Designing an antibody Fv against Alba

The target is the DNA/RNA-binding protein Alba from unclassified Methanomassiliicoccales.

Target sequence: MFEGNVMFVGKKPIMSYVLTAVPKLEELGGLTVRARGMSISKAVDIALILQDRYVKECHIDAIDIRTEVLDGENGEKVKVSSIEIRLSSPVTTAK

Starting Fv, numbered sequentially along each chain: VH: EVQLVESGGGLVQPGGSLRLSCAASGYTSKYYADHWVRQAPGKGLEWVGYNSPYDGDTNYNEKFKGRFTISSDKSKNTAYLQMNSLRAEDTAVYYCSRGYPYGPLYYWGQGTLVTVSS VL: DIQMTQSPSSLSASVGDRVTITCRASQALDGFLAWYQQKPGKAPKLLIYSIEDLQTGVPSRFSGSGSGTDFTLTISSLQPEDFATYYCQEEYNGVLTFGQGTKVEIK

The two are predicted to dock like this:
């Protein structure tokens, strides 16, 4: 799922995210991979697969980690870890 | 619309060589590779290999390594399959395809038949 | 040459039937498995580009599922134009491998 150039990592298979991200990164020249909690290692894998196998010229520009506060099932506030991995690549000029 | 058209198939003697071409029209991502896949009569699909024209990355099904070479000419939007030391078991329809080096294969030509026979 | 195991190797079904084809990958997959349709005398066509993700223009009666080593292609209501051979395909260490194919015949 995308919001602008931000891809939110959920429960889909890793390659589902990778294969949708490649054209986005190619088109926009930048992509942010965002994940929380158990999805954080998956976000790291997605970013590395993009760089190592698909968009080999892309660069991991920044990795930001944070604590986010979310609403729990019982209305309590729950703290979770989150990550944002920022990628950049040369923009392909369309003709 | 992206179209791939293979050419160069035909009858060749065992031990011979043949070069297949795959002319593409339309745009595909620069990150796509030129793949070749073959299908012997009545049999399933068999991946031959790829060449990535962007960075020269290649990989082959080990079965064909040393005999078959895949190359690309970016200026002509054309891929090639050079087949050497052909054997009867290389008789097949050869498809060119475009997709990422690791798959999937998004675009396919209609194939060209290679028959290896005396 | 190592191929993925597909089952069944062939089947006959009626228009409107639910058809299920299975594929066993050689290794546990990190979410990549593709499905292709090939009609007689034609090139293969990509149906599903990653386990459950339909390629553009593919009818919604096609669906994919699975995890680990076991994957399924389902046709929810078989149509006459679905007469074809279906192939799964995995990638492992840079090598693409197809299943042996499943031929679907319409009664």
């Amino acid at each position: 799922m995308f919001e602008g150039n931000v891809m939110f990592v959920g429960k889909k298979p890793i390659m589902s995210y990778v294969l949708t991200a490649v054209p986005k990164l190619e088109e926009l020249g930048g992509l942010t991979v965002r994940a929380r909690g158990m999805s954080i290692s998956k976000a790291v894998d997605i970013a590395l697969i993009l760089q190592d196998r698909y968009v080999k010229e892309c660069h991991i520009d920044a990795i930001d980690i944070r604590t986010e506060v979310l609403d729990g099932e019982n209305g309590e506030k729950v703290k979770v870890s989150s990550i944002e991995i920022r990628l950049s690549s040369p923009v392909t000029t369309a003709k | 619309e992206v179209q791939l058209v293979e050419s160069g198939g035909g009858l060749v003697q065992p031990g011979g060589s043949l070069r297949l071409s795959c002319a593409a029209s339309g745009y595909t991502s620069k990150y796509y590779a030129d793949h070749w896949v073959r299908q012997a009569p009545g049999k399933g699909l068999e991946w031959v290999g790829y060449n990535s024209p962007y960075d020269g990355d290649t990989n082959y099904n080990e079965k064909f390594k040393g005999r078959f070479t895949i190359s690309s000419d970016k200026s002509k939007n054309t891929a090639y399959l050079q087949m050497n030391s052909l054997r009867a078991e290389d008789t097949a329809v050869y498809y060119c395809s475009r997709g990422y080096p690791y798959g999937p294969l998004y675009y396919w030509g209609q194939g060209t038949l290679v028959t290896v026979s005396s | 040459d190592i191929q993925m195991t597909q089952s069944p190797s062939s089947l006959s079904a009626s228009v409107g039937d639910r058809v299920t084809i299975t594929c066993r990958a050689s290794q546990a997959l990190d979410g990549f498995l593709a499905w292709y349709q090939q009609k007689p005398g034609k090139a293969p066509k990509l149906l599903i580009y990653s386990i459950e993700d339909l390629q553009t223009g593919v009818p919604s009666r096609f669906s994919g599922s699975g995890s680990g080593t076991d994957f399924t292609l389902t046709i929810s209501s078989l149509q006459p134009e679905d007469f074809a051979t279906y192939y799964c395909q995995e990638e492992y260490n840079g090598v693409l491998t197809f299943g042996q194919g499943t031929k679907v015949e319409i009664k």

Every structure and outcome here is computed, and none has been measured in a laboratory.

Round 1. How would heavy-chain S29G and Y100S change the binder's engagement with the target?

Result: Predicted engagement weakens greatly, so the starting design remains the running best. Beforehand, S29 in CDR-H1 hydrogen bonds to target E26, and Y100 in CDR-H3 rests against target L19, V22 and Y54. The variant cannot be placed reliably. Removing a large ring from a hydrophobic patch is a plausible cause, though either substitution could contribute.

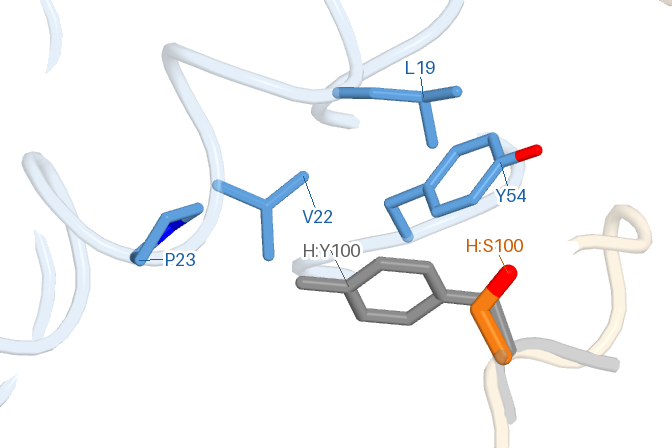
Heavy-chain Y100S is overlaid on the earlier pose, with the old side chain gray, the new one orange, and target L19, V22, P23 and Y54 blue. Only one of the repeated predictions is pictured each time, with dashes for its possible hydrogen bonds; a bond that most other predictions lack is treated as absent in the text.

Round 2. Is the variant with heavy-chain Y100F and light-chain I51D worth pursuing for binding?

Result: No, it is predicted to bind far worse and is dropped. No dependable pose emerges. Y100F removes only a hydroxyl, whereas I51D puts a charge where CDR-L2 had a nonpolar contact with target P13, which may be the harsher change.

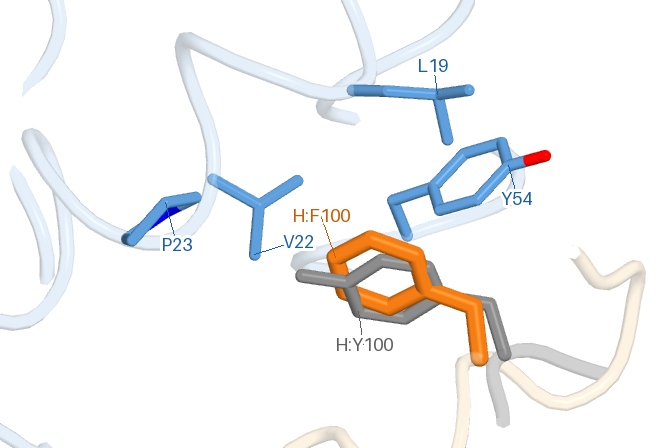
Heavy-chain Y100F is shown with target L19, V22, P23 and Y54.

Round 3. If the running best acquires light-chain Y49W and D53E, which direction would binding move?

Result: Upward, by prediction, and both substitutions are carried forward. Framework position 49 still leans on target L19, now with a larger ring. In CDR-L2, E53 keeps the salt bridge to target K12 and the hydrogen bond to target S16, and its longer side chain also fits against that serine. Light-chain S50 and heavy-chain Y31 gain contacts too. Fuller coverage of the target's helix may explain the benefit.

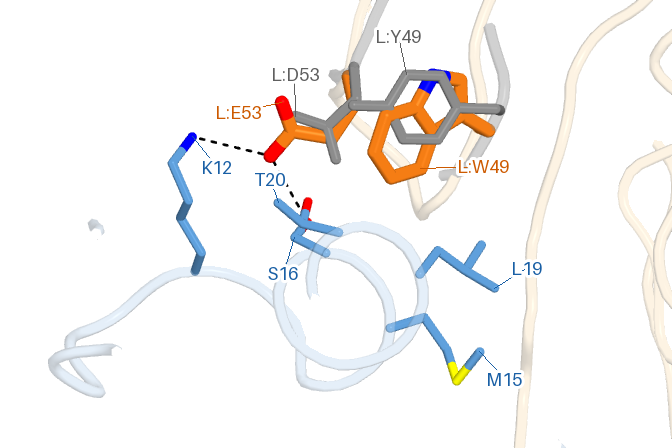
Light-chain Y49W and D53E are shown with target K12, M15, S16, L19 and T20.

Round 4. Would heavy-chain D57N and light-chain S50A make the binder better?

Result: Yes, according to the prediction, and both join the running best. In CDR-H2, D57N gives up a salt bridge and only grazes target K56. In CDR-L2, A50 loses serine's hydrogen bonds to target S16 but stays against target M15 and S16. Meanwhile, heavy-chain Y54 settles onto target K56 and E57 and bonds to the K56 backbone, which may outweigh those losses.

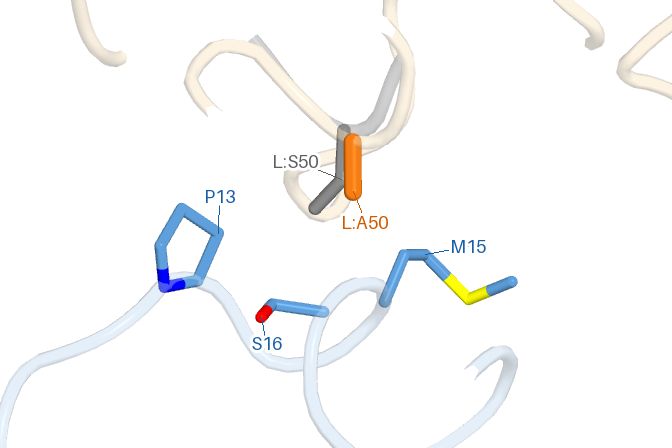
Light-chain S50A is shown with target P13, M15 and S16.

Round 5. How would heavy-chain Y31F and D55E change engagement with the target?

Result: They weaken modelled engagement and are not kept. In CDR-H1, F31 still lies against target E26 and V55, but loses tyrosine's hydrogen bond and packing with target E57. In CDR-H2, E55 preserves the salt bridge to target K56 and presses against it, while heavy-chain Y54 stops packing there. The missing hydroxyl is a reasonable suspect.

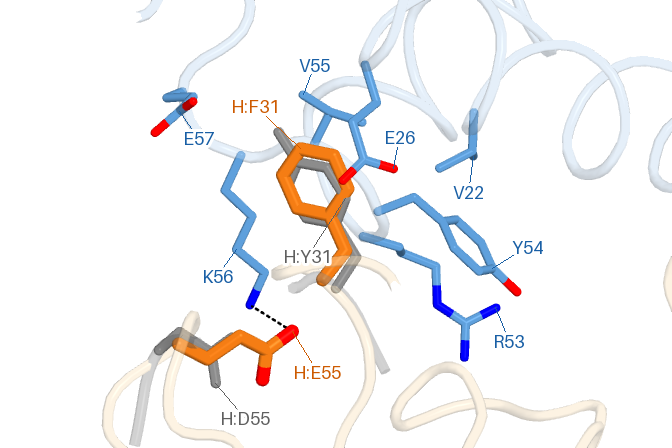
Heavy-chain Y31F and D55E are shown with target E26, V55, K56 and E57.

Round 6. Is the heavy-chain S29I and Y54L variant worth pursuing?

Result: No, its computed binding is much worse. Neither new side chain holds a lasting contact. Target E26 loses its hydrogen bonds from heavy-chain S29 and Y27, and target K56 and E57 lose the tyrosine's packing and hydrogen bonds. Aliphatic side chains cannot make such bonds and appear ill suited to this charged surface.

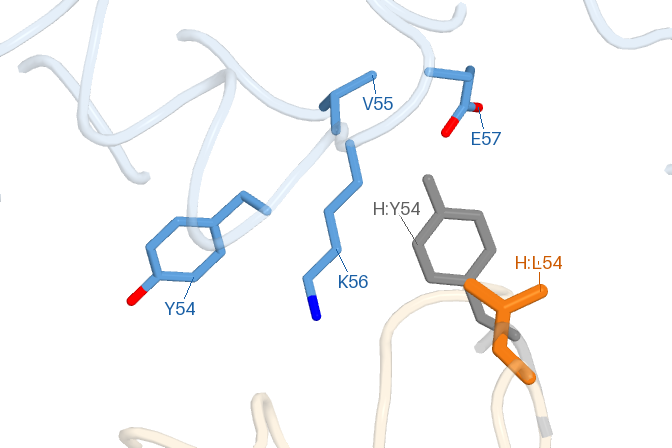
Heavy-chain Y54L is shown with target Y54, V55, K56 and E57.

Round 7. Suppose the running best acquires heavy-chain Y102D and light-chain A50S: which way would binding move?

Result: Downward, in the prediction, so neither is adopted. In CDR-H3, D102 replaces ring packing against target R53 and Y54 with a salt bridge and a hydrogen bond. Light-chain S50 recovers its hydrogen bonds to target S16, while heavy-chain P104 leaves target L19. The added polar bonds may not repay the lost packing and the cost of shedding water.

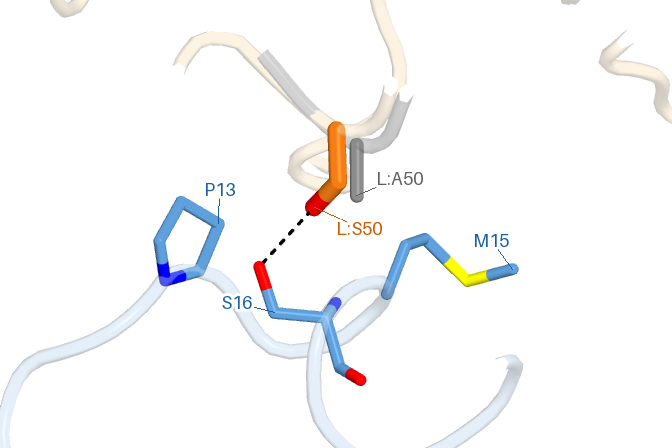
Light-chain A50S is shown with target P13, M15 and S16.

Round 8. Would heavy-chain Y31F and Y102H improve the binder?

Result: Probably not; it is predicted to be worse. H102 retains contact with target R53 and Y54 through a smaller ring. As in round 5, F31 lets go of target E57, and heavy-chain Y54 no longer rests on target K56. The repetition suggests that the Y31 hydroxyl matters, although neither round tests it alone.

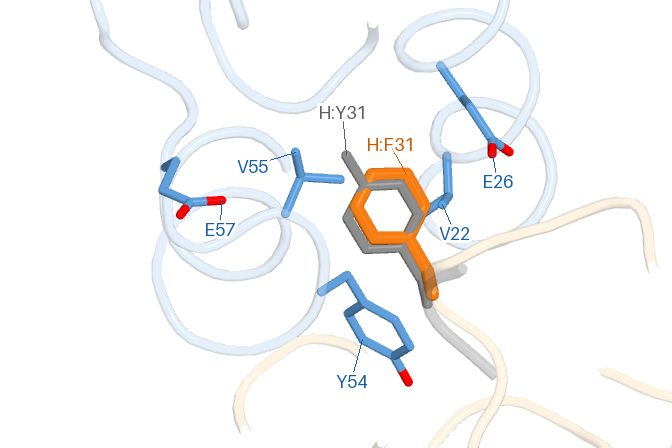
Heavy-chain Y31F is shown with target V22, E26, Y54, V55 and E57.

Round 9. How would heavy-chain S29N and K30S alter engagement?

Result: They weaken predicted engagement, and the running best stands. N29 merely brushes target E26, where serine made a hydrogen bond. S30 bonds to that glutamate instead, but gives up lysine's salt bridge to target E57. Heavy-chain Y27, Y31 and Y54 also lose contacts, although Y31 gains target V22. The new interactions seem a poor exchange for the hold on the target's loop.

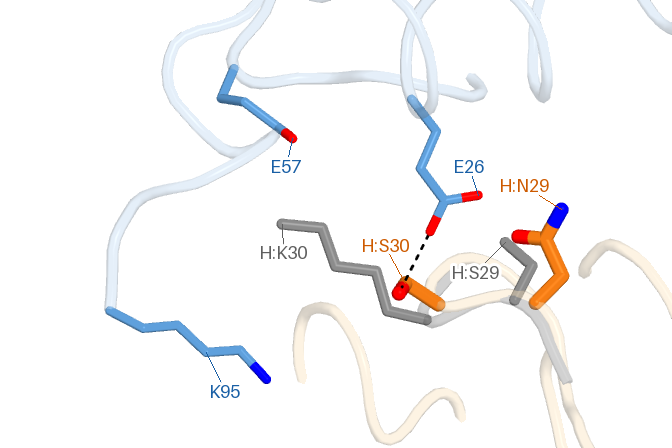
Heavy-chain S29N and K30S are shown with target E26, E57 and K95.

Round 10. Is a variant carrying heavy-chain Y102R and light-chain G31N worth pursuing?

Result: No, it is expected to bind far worse. R102 still lies along target R53 and Y54, but brings positive charge close to that arginine, whose salt bridge with light-chain E91 disappears. In CDR-L1, N31 meets target P13, which glycine hardly reached. Charge repulsion is the likeliest explanation.

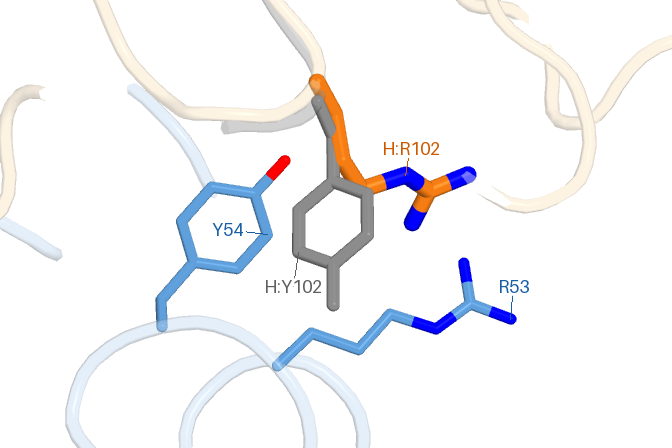
Heavy-chain Y102R is shown with target R53 and Y54.

Round 11. If the running best takes on heavy-chain Y100F and light-chain E52W, where would binding go?

Result: Downward, as modelled, so both are set aside. F100 keeps tyrosine's contacts with target L19, V22 and Y54. In CDR-L2, W52 stays against target P13 but exchanges a salt bridge with target K12 for packing. Either the lost charge or the lost hydroxyl could be responsible. The pose survives Y100F here, hinting that light-chain I51D drove the disruption in round 2, although the backgrounds differ.

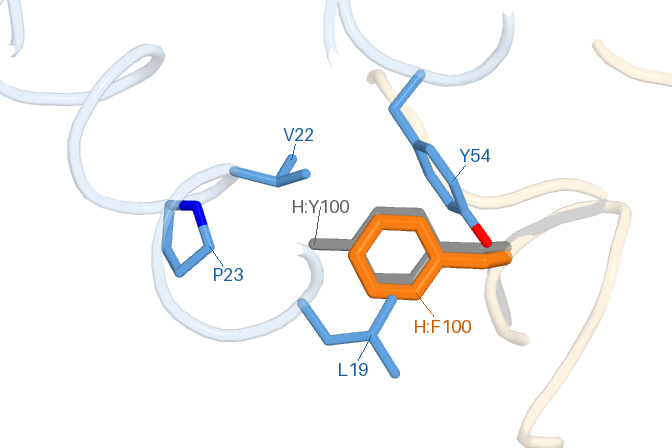
Heavy-chain Y100F is shown beside target L19, V22, P23 and Y54.

Round 12. Would heavy-chain Y31S and Y54S make the binder better?

Result: Probably not; the prediction is much worse. The tyrosines together covered target E26, V55, K56 and E57. Now S31 offers just a hydrogen bond to target E26, S54 makes no persistent contact, and heavy-chain Y27 loses its bond. A hydroxyl apparently needs the ring's reach and surface to be useful here.

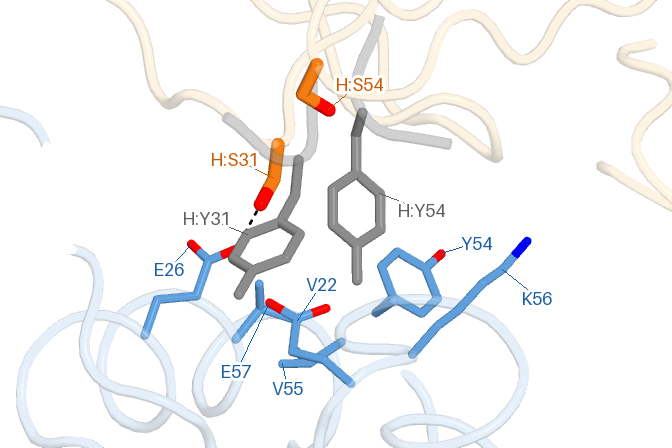
Heavy-chain Y31S and Y54S are shown with target E26, V55, K56 and E57.

Round 13. How would heavy-chain Y100R and light-chain W49R change engagement?

Result: They sharply weaken computed engagement and are discarded. Both original rings rest on target L19, and with arginines the binder finds no trustworthy placement. Positive charges around a hydrophobic leucine would probably be costly to bury.

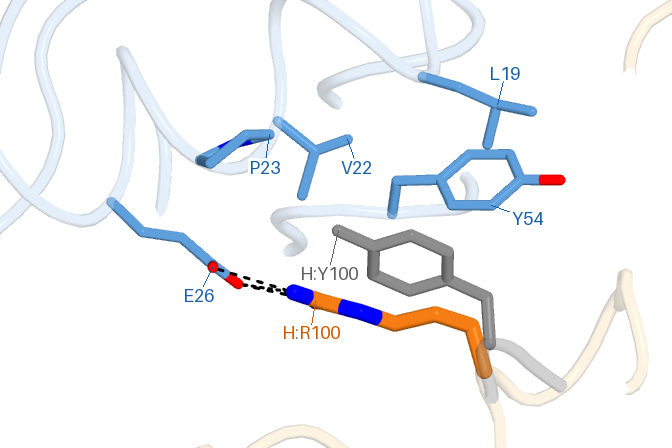
Heavy-chain Y100R is shown with target L19, V22, P23, E26 and Y54.

Round 14. Is the combination of heavy-chain Y31A and light-chain I51R worth pursuing?

Result: No, predicted binding is far worse. A31 only skims target V22 and E26, abandoning tyrosine's contacts with target V55 and E57. Heavy-chain Y27, K30 and Y54 lose polar interactions as well. R51 still touches target P13, as isoleucine did, so the pattern suggests that Y31 helps hold its neighbours against the target.

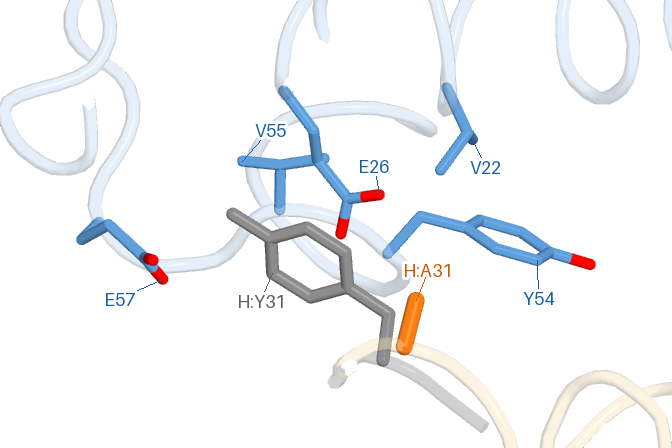
Heavy-chain Y31A is shown with target V22, E26, Y54, V55 and E57.

Round 15. With heavy-chain Y100K and Y102N added to the running best, which direction would binding move?

Result: Steeply downward, by prediction, and neither is retained. The CDR-H3 rings that covered target L19, V22, R53 and Y54 become charged or polar side chains. The resulting pose is too uncertain to read, but lost aromatic packing is a likely cause.

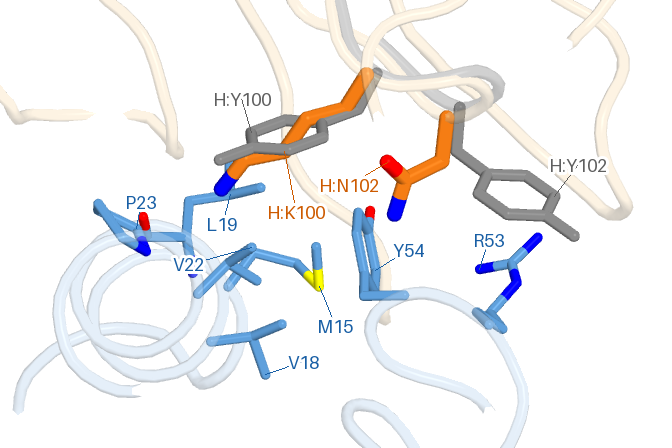
Heavy-chain Y100K and Y102N are overlaid on the earlier pose, with target L19, V22, R53 and Y54.

Round 16. Would heavy-chain Y100G and light-chain I51V improve the binder?

Result: Probably not; it is modelled as far worse. No convincing placement is found. Valine only trims the side chain facing target P13, whereas glycine removes the whole ring facing target L19, V22 and Y54 and may loosen CDR-H3. That makes Y100G the stronger suspect.

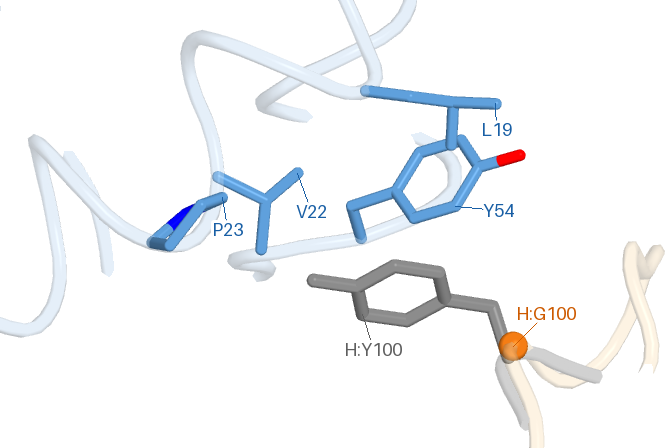
Heavy-chain Y100G is overlaid on the earlier pose, with target L19, V22, P23 and Y54.

Round 17. How would heavy-chain Y27R and light-chain L96F change engagement with the target?

Result: They strengthen predicted engagement, and both are carried forward. In CDR-H1, R27 gives up tyrosine's hydrogen bond to target E26 and gains no stable contact. Position 96 in CDR-L3 has none before or after. Elsewhere, the heavy-chain Y102 backbone gains a hydrogen bond to target Y54, and light-chain N93 gains one to target R53. Light-chain E52 and E91 lose their salt bridges to target K12 and R53. The contacts do not clearly explain the gain, which may be indirect.

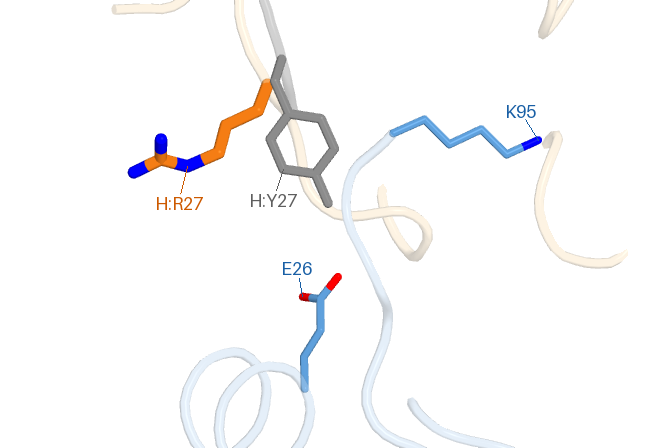
Heavy-chain Y27R is shown with target E26 and K95.

The overall best design carries heavy-chain Y27R and D57N with light-chain Y49W, S50A, D53E and L96F. It is predicted to bind far better than the start, and its interface is modelled with confidence.

Final sequence: VH: EVQLVESGGGLVQPGGSLRLSCAASGRTSKYYADHWVRQAPGKGLEWVGYNSPYDGNTNYNEKFKGRFTISSDKSKNTAYLQMNSLRAEDTAVYYCSRGYPYGPLYYWGQGTLVTVSS VL: DIQMTQSPSSLSASVGDRVTITCRASQALDGFLAWYQQKPGKAPKLLIWAIEELQTGVPSRFSGSGSGTDFTLTISSLQPEDFATYYCQEEYNGVFTFGQGTKVEIK

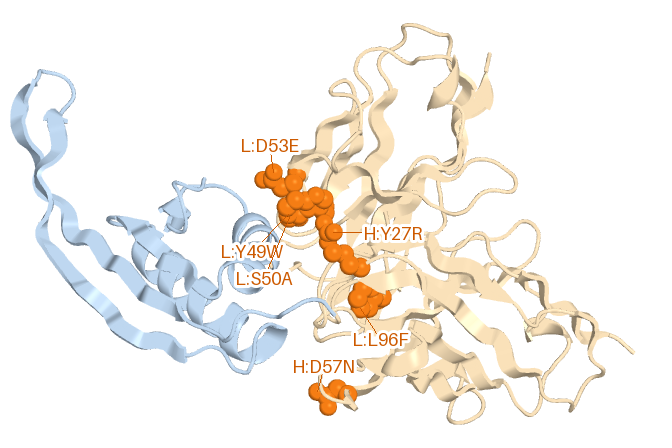
The final complex shows the target in pale blue, the binder in pale orange, and side chains that differ from the start as orange spheres.

For this target, the predictions favor an aromatic core bordered by complementary charges, though paired substitutions leave individual contributions uncertain. Heavy-chain Y100 and P104, with light-chain F32 and W49, surround target L19, while heavy-chain Y102 covers target R53 and Y54. Target K56 and E57 are best served by tyrosines at heavy-chain 31 and 54, supported by positive K30 and negative D55 on that chain, and heavy-chain S29 offers target E26 a small hydrogen-bond donor. On the light chain, the favored arrangement is a small A50 against target M15 and S16, a nonpolar I51 against target P13, and an acidic E53 reaching target K12.

The predictions argue against shrinking or charging the interface rings, removing the heavy-chain Y31 hydroxyl, placing positive charge beside target R53, and trading packing for extra polar bonds.